Designing a nanobody against a Eubacterium rhodanese domain-containing protein

The target, a rhodanese domain-containing protein from Eubacterium: MSRELKNIEPDELEALLEKNDGNTVLLDIRDKMEIHNEFEDQECVVNIPLKLLPSQLEMLTPFKDKTIVLVCRSGMRASRAQKLLEQEGFTDLRVLRGGVTFWEKYKNS

The starting nanobody, numbered sequentially along its chain: QVQLQESGGGLVQAGGSLRLSCAAAGRPFSKYNLGWFRQAPGKEREFVGTMFNPFGFTYYADSVKGRFIISRDNAKNTVYLQMNSLKPEDTAVYYCAAGKRYSIDYEAYDYWGQGTQVTVSS

This is the structural model for those sequences.
């Protein structure tokens, strides 16, 4: 566990989403029961539960040239997804620090 | 929301083609990921294909790859499913769906049409 994760803070994510330049994709790796529409106002959300990510990689092929922000509840699952996707040729992978928990606190502050 | 209405279903012989339309009212469908699902009698609802907004990337179920093509016309607020080389096993009620998440899981889609029947005779 010595590999550095590239993280993104909630305010940095908000800034990327506000650019609206078509280069940022949110990849929500939570199971469907965990999702409570925290990104309802966003257009670029892909949901593939971490458990199913290996079998659904084909869905992500068009996004290899995008900035992919990995989202989970608190950020802990994201390192596994990042490692898998790096092995598959994805090169701009960022973990939302603190997951949706921090995002919701940031958006409600 | 978004109100969705499918059309273009009907009876067709095996090997034939049909084009389904899904018209959206309310918000522009360009703000949503669009999906097509189908349900045959006695079976669970099955994923057919989806289109990722904003880029129009498509992804299809293996059973329809190479035969079905999703397209859209933003000016008409309409998405299409072109179905070619139809087989009897394609017989189903077809549903258009819209949602904020790009997914093959029907639970990711918040808005649904009423469905249109496609019947493929042998």
């Amino acid at each position: 566990m010595s590999r550095e994760l590239k993280n993104i803070e909630p305010d940095e994510l908000e800034a990327l989403l506000e650019k609206n330049d078509g280069n940022t994709v949110l990849l929500d790796i939570r199971d469907k029961m965990e999702i409570h529409n925290e990104f309802e106002d966003q257009e670029c959300v892909v949901n593939i539960p971490l458990k199913l990510l290996p079998s659904q990689l084909e869905m992500l092929t068009p996004f290899k040239d995008k900035t992919i922000v990995l989202v989970c509840r608190s950020g802990m699952r994201a390192s596994r997804a990042q490692k898998l996707l790096e092995q598959e040729g994805f090169t701009d992978l960022r973990v939302l620090r603190g997951g949706v928990t921090f995002w919701e606190k940031y958006k409600n502050s | 929301q978004v109100q969705l209405q499918e059309s273009g279903g009907g009876l067709v012989q095996a090997g034939g083609s049909l084009r389904l339309s899904c018209a959206a009212a309310g918000r522009p469908f360009s703000k949503y990921n669009l999906g097509w699902f189908r349900q045959a009698p006695g079976k669970e609802r099955e994923f057919v294909g989806t289109m990722f907004n904003p880029f129009g990337f498509t992804y299809y179920a293996d059973s329809v790859k190479g035969r079905f093509i999703i397209s859209r016309d933003n000016a008409k607020n309409t998405v299409y499913l072109q179905m070619n080389s139809l087989k009897p096993e394609d017989t189903a009620v077809y549903y258009c769906a819209a949602g904020k998440r790009y997914s093959i899981d029907y639970e990711a889609y918040d808005y649904w049409g009423q469905g249109t029947q496609v019947t493929v005779s042998s």

All structures and effects of substitutions described here come from computed predictions, not measurements.

1. What does F57Y+R101Y do to the starting binder, where F57 in CDR2 rests on the target's P62 and F63, and R101 in CDR3 on its I35? The pair is expected to help and becomes the best design so far. Y57 keeps the same partners, while Y101 adds the target's V45 and N47. This broader contact may outweigh the salt bridges that binder D105 and E107 lose with target K32.

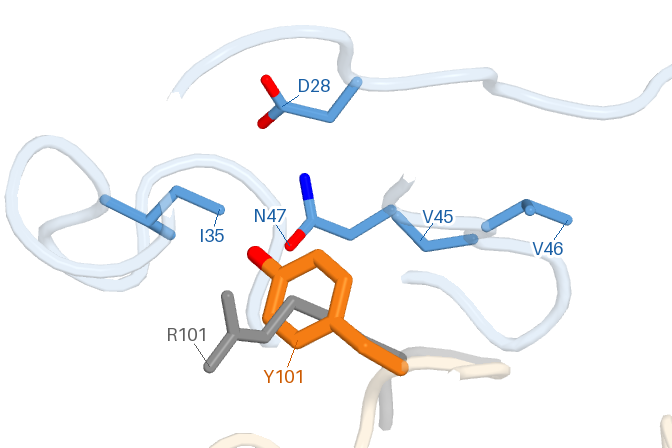
R101Y near target I35, V45 and N47, with the old side chain gray, the new one orange and target residues blue. The close-ups each come from a single predicted structure, whose polar contacts are dashed; only those that persist from model to model count as bonds in the text.

2. How does Y102I+E107D in CDR3 fare? Binder Y102 forms backbone hydrogen bonds with target V45 and N47 and lies against V46, M59 and F63, while E107 grazes target K32. The variant is expected to hurt and is dropped. D107 gains a backbone hydrogen bond to K32, but I102 retains only M59. Losing both the strand pairing and the ring's reach is the likely cost.

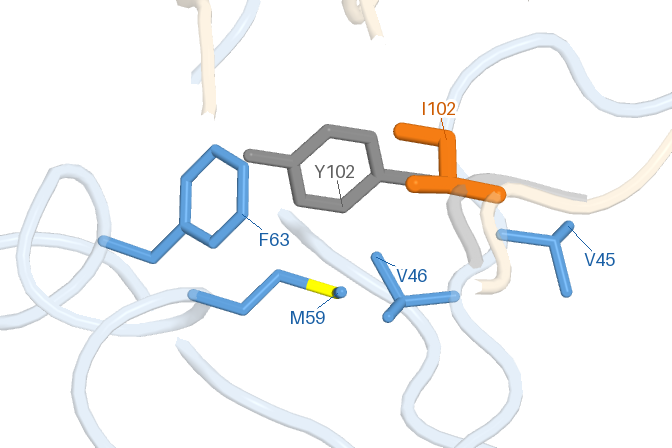
Y102I beside target V45, V46, M59 and F63.

3. What about Y59V+Y101S, given that Y59 in CDR2 covers target E58 and M59, and Y101 covers I35, V45 and N47? This is expected to hurt badly and is discarded. The binder cannot be placed reliably, so there are no new contacts to read. Removing two large rings may leave too little surface against the target.

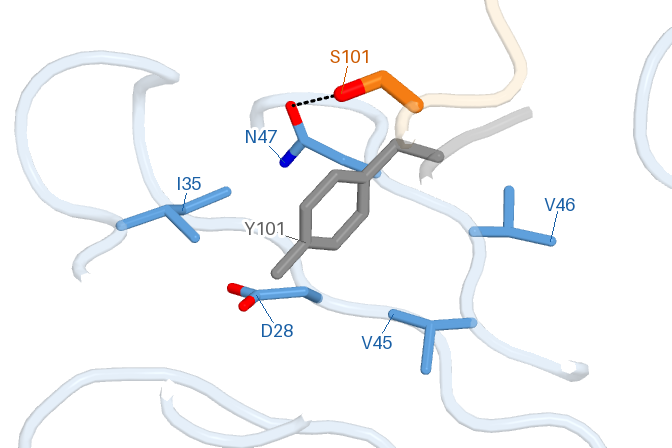
Y101S with target D28, I35, V45, V46 and N47.

4. What follows from Y57L+Y59D+S103H? The binder's two tyrosines span target E58, M59, P62 and F63, and S103 in CDR3 brushes N47 and M59. The substitutions are expected to hurt greatly, and none is kept. Again no dependable arrangement emerges. Lost aromatic surface, or an aspartate facing the acidic E58, could be responsible.

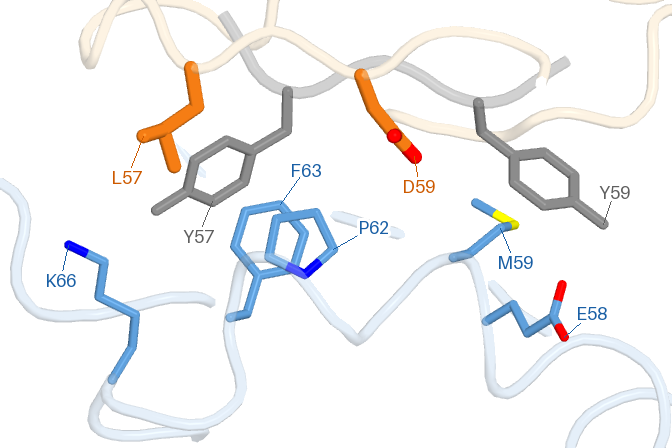
Y57L+Y59D with target E58, M59, P62 and F63.

5. Binder I104 leans on target Q56 and M59, and A108 hardly reaches target K32, so what does I104A+A108L in CDR3 bring? It is expected to help and is carried forward. A104 mostly lets go, but L108 meets target K32, I35 and N47, and binder Y101 gains a hydrogen bond to target D28. Hydrophobic bulk seems more useful at 108 than at 104, although neither substitution is tested alone.

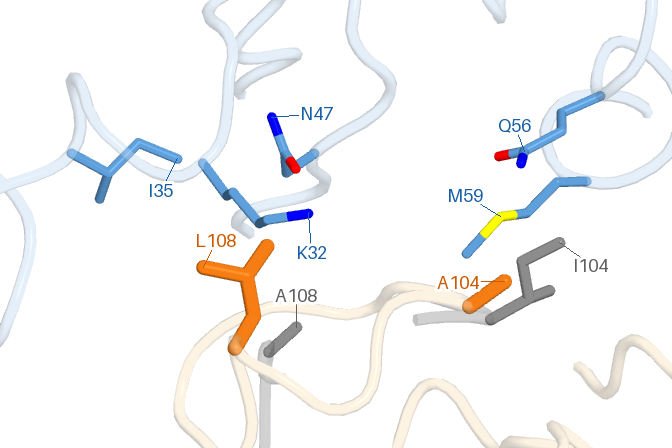
I104A+A108L among target K32, I35, N47, Q56 and M59.

6. What happens with Y101Q+S103L? Binder Y101 now hydrogen-bonds to target D28 and lies over I35, V45 and N47, while S103 skims N47 and M59. Expected to hurt severely, the variant is set aside. Q101 hydrogen-bonds to target N47 and L103 meets I48 and Q56, but the binder shifts. Its Y102 loses the strand pairing and its framework K65 loses a salt bridge to target E58, which probably costs more than the new contacts return.

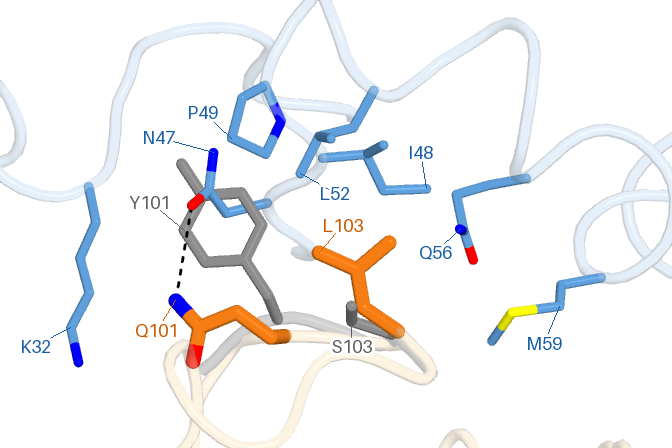
Y101Q+S103L near target N47, I48 and Q56, with the old binder laid onto the new pose.

7. Does P28S+N53R matter, when neither P28 in CDR1 nor N53 in CDR2 keeps steady contact with the target? The pair is expected to help and joins the best design so far. S28 still makes no lasting contact, whereas R53 forms a salt bridge with target E43. Matching that negative charge is the likelier explanation, though an indirect effect of removing the proline is possible.

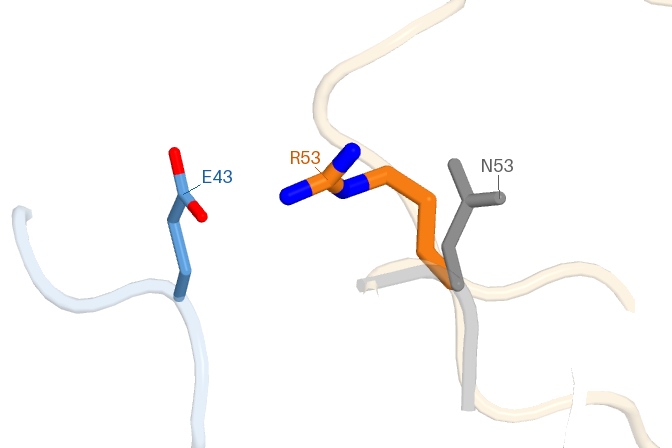
N53R beside target E43.

8. How does the design take Y57F+D105W, where Y57 sits on target P62 and F63 and D105 in CDR3 just reaches target K32? The change is expected to hurt a great deal and is not adopted. F57 keeps the same neighbours, and W105 contacts target K32, P49 and L52. These contacts do not explain the result; the missing hydroxyl, the lost charge or the tryptophan's bulk might each contribute.

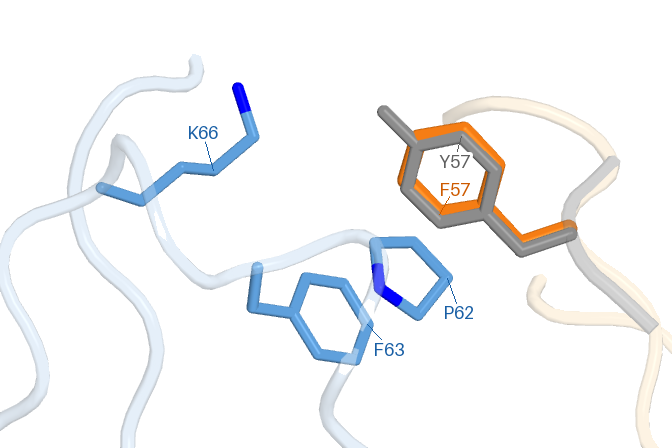
Y57F beside target P62, F63 and K66.

9. What comes of Y102A+S103G? Binder Y102 pairs with the target strand at V45 and N47 and touches V46, M59 and F63, while S103 has only faint contact with N47 and M59. This is expected to hurt sharply, so both residues stay. A102 preserves the backbone hydrogen bonds but loses the ring's contacts, and G103 remains marginal. Strand pairing alone seems insufficient, and glycine may also loosen the loop.

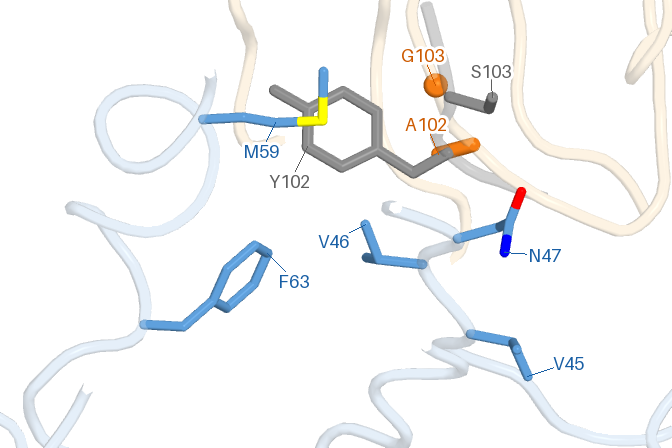
Y102A+S103G with target V45, V46, N47, M59 and F63.

10. Where does F52L+Y101I lead, with F52 in CDR2 against target C44 and F63, and Y101 against D28, I35, V45 and N47? It is expected to make little difference, and the best design so far stands. L52 keeps the same partners. I101 gives up D28 and I35 but lies along target V45, V46 and N47, and binder R53 loses its salt bridge. Aliphatic side chains can apparently cover these patches about as well as rings.

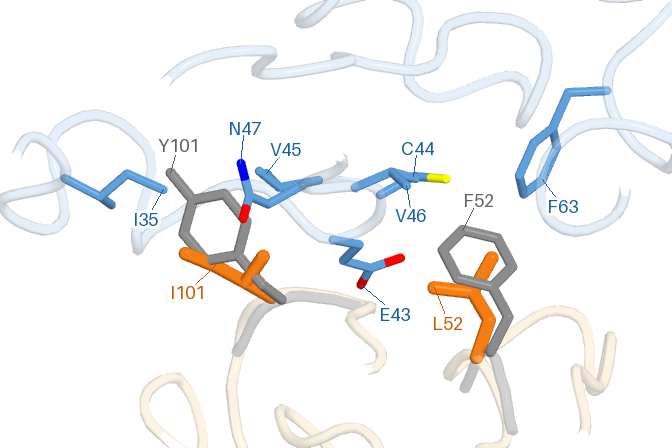
F52L+Y101I near target C44, V45, V46, N47 and F63.

11. What is the effect of P54L+K100I+Y101R? P54 in CDR2 touches target E43 and C44, K100 in CDR3 grazes E40 and V45, and Y101 hydrogen-bonds to D28. Together the substitutions are expected to help, and all are retained. The restored R101 now forms a salt bridge with target D28 and hydrogen bonds to N47 and the E38 backbone, while covering I35 and V45. I100 settles against target E40, and L54 makes little contact. Arginine's fit to this acidic patch may outweigh the like charge of target R30 nearby, but its share of the gain is not isolated.

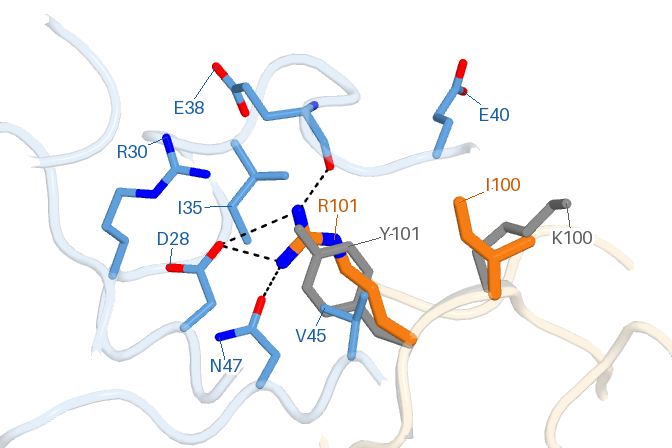
K100I+Y101R among target D28, R30, E38, E40 and N47.

12. And T50G+Y102W, where T50 in CDR2 brushes target M59 and Y102 nestles among V46, M59 and F63? This variant is expected to hurt and is left behind. G50 has no steady contact, while W102 keeps the tyrosine's interactions and adds a hydrogen bond to the M59 backbone. Binder Y57 trades target F63 for T61 and the E58 backbone, so the larger ring may displace it, though the contacts give no clear cause.

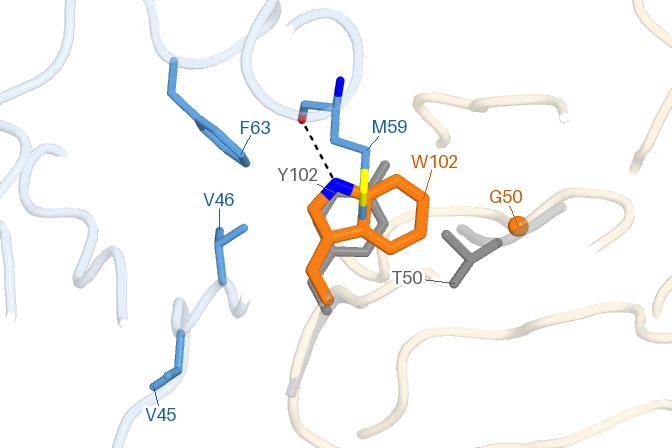
T50G+Y102W near target V45, V46, M59 and F63.

13. How does F55I+Y59W compare? F55 in CDR2 lightly touches target G22 and K66, and Y59 rests on E58 and M59. The pair is expected to hurt considerably and is rejected. I55 finds target P62 and W59 adds Q56, but binder Y57, I100 and R101 lose, respectively, contact with target F63, contact with E40 and the hydrogen bond to N47. The local gains may come at the expense of the wider fit.

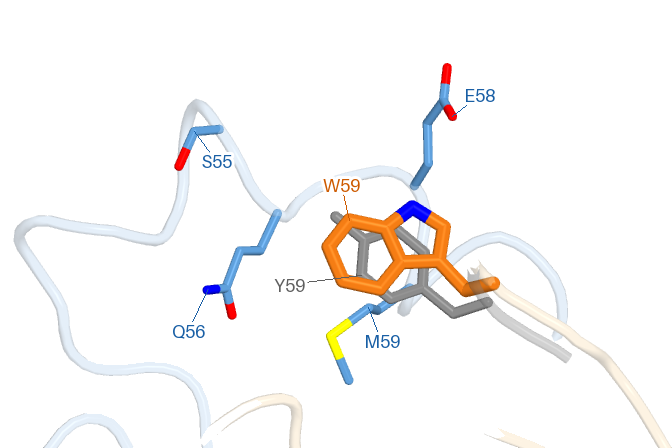
Y59W beside target S55, Q56, E58 and M59.

14. What does R53H+L54R change, given that R53 has a salt bridge to target E43 and L54 scarcely meets E43 and C44? It is expected to help, making this the best design so far. R54 takes over the salt bridge, touches C44 and hydrogen-bonds to the side chain and backbone of target N20. H53 bonds to the E43 backbone, and binder F55 closes onto target G22 and K66. This richer CDR2 network probably offsets the loss of binder R101's hydrogen bond to target N47 and binder E107's salt bridge to target K32.

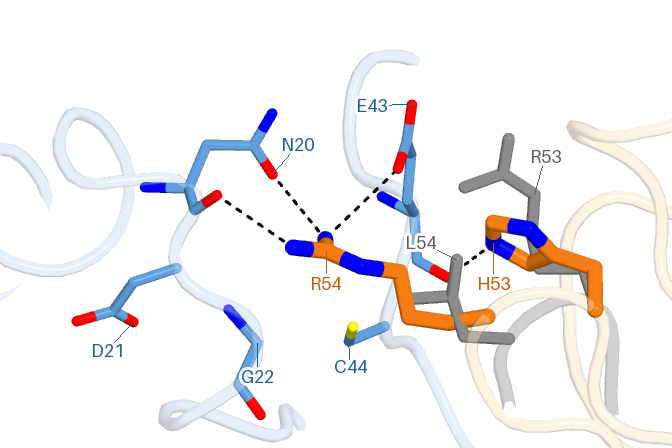
R53H+L54R near target N20, G22, E43 and C44.

15. What if the binder carries R54Y+S103T, replacing an arginine that engages target N20, E43 and C44 and a serine that skims N47 and M59? The variant is expected neither to help nor to hurt appreciably and is not taken up. Y54 lies against target D21, G22, E43 and C44 and hydrogen-bonds to the G22 backbone, while T103 bonds to the N47 backbone. These gains may roughly balance the arginine's lost polar contacts.

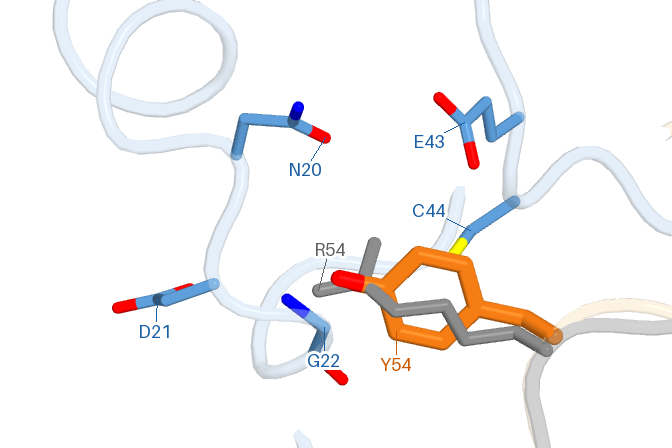
R54Y beside target N20, D21, G22, E43 and C44.

16. How does Y57M+E107I turn out, when Y57 contacts target P62 and F63 and E107 lies along target K32? It is expected to hurt heavily and is dropped. Both new residues keep those partners, and binder D105 even gains a salt bridge to K32, so the contacts leave the result unexplained. Methionine may substitute poorly for a flat ring against proline and phenylalanine, and isoleucine cannot complement the lysine's charge.

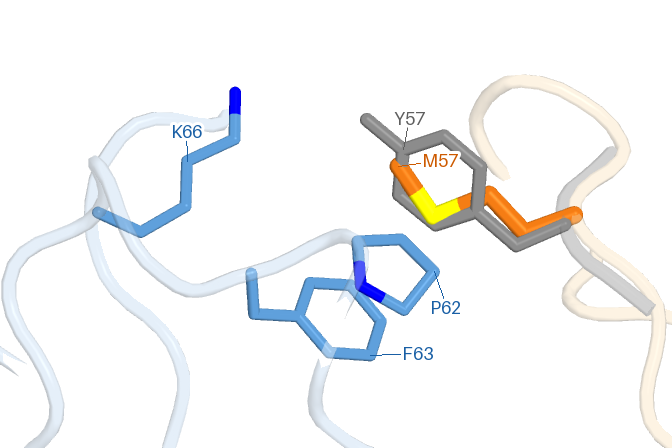
Y57M beside target P62, F63 and K66.

17. What results from Y59L+I100M, with Y59 lying on target E58 and M59 and I100 on E40? The substitutions are expected to hurt greatly, leaving the best design so far unchanged. L59 keeps the same neighbours, while M100 nearly loses E40. Valine, aspartate and tryptophan at 59 also accompany large setbacks, which suggests that tyrosine's size and shape suit the site, though other substitutions are present each time.

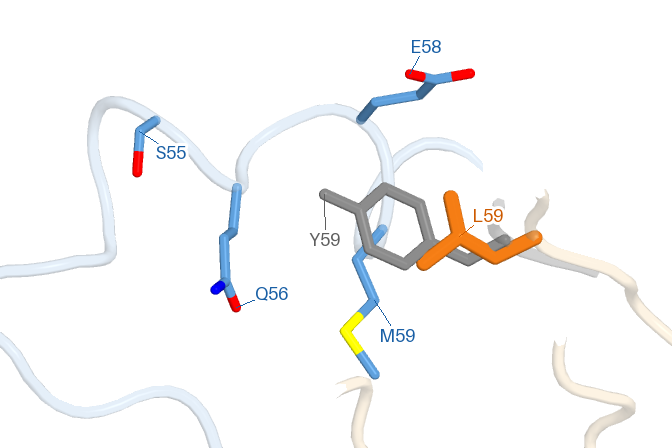
Y59L beside target S55, Q56, E58 and M59.

The best design overall is variant 14, which is predicted to be far better than the start. It carries P28S+N53H+P54R+F57Y+K100I+I104A+A108L, with position 101 back at its original arginine.

Its sequence: QVQLQESGGGLVQAGGSLRLSCAAAGRSFSKYNLGWFRQAPGKEREFVGTMFHRFGYTYYADSVKGRFIISRDNAKNTVYLQMNSLKPEDTAVYYCAAGIRYSADYELYDYWGQGTQVTVSS

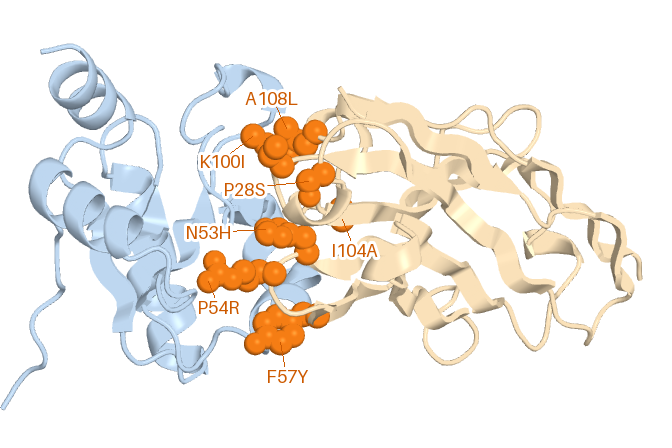
The whole final complex, with the target pale blue, the binder pale orange and side chains that differ from the start as orange spheres.

What does this target want from a binder? The predictions favor tyrosines at binder positions 57, 59 and 102, covering the largely hydrophobic surface formed by target V46, M59, P62 and F63, with the backbone of 102 paired to target V45 and N47. Beside them, binder position 52 appears to accept phenylalanine or leucine. Position 101 does best with a side chain that covers the target strand, as tyrosine, isoleucine and arginine can, and arginine also matches the charge of target D28.

Around this core, the favored design meets target E43 and N20 with H53 and R54, although tyrosine at 54 does about as well alongside T103. It also sets framework K65 against target E58, I100 against target E40, and L108 against target K32, I35 and N47, with a small residue at binder position 104.

The predictions argue against replacing the three tyrosines, even with the larger tryptophan tried at 59 and 102. They also disfavor variants with serine or glutamine at 101, bulky residues at 103 or 105, or isoleucine at 107. Because every variant combines substitutions, these preferences for individual positions remain inferences.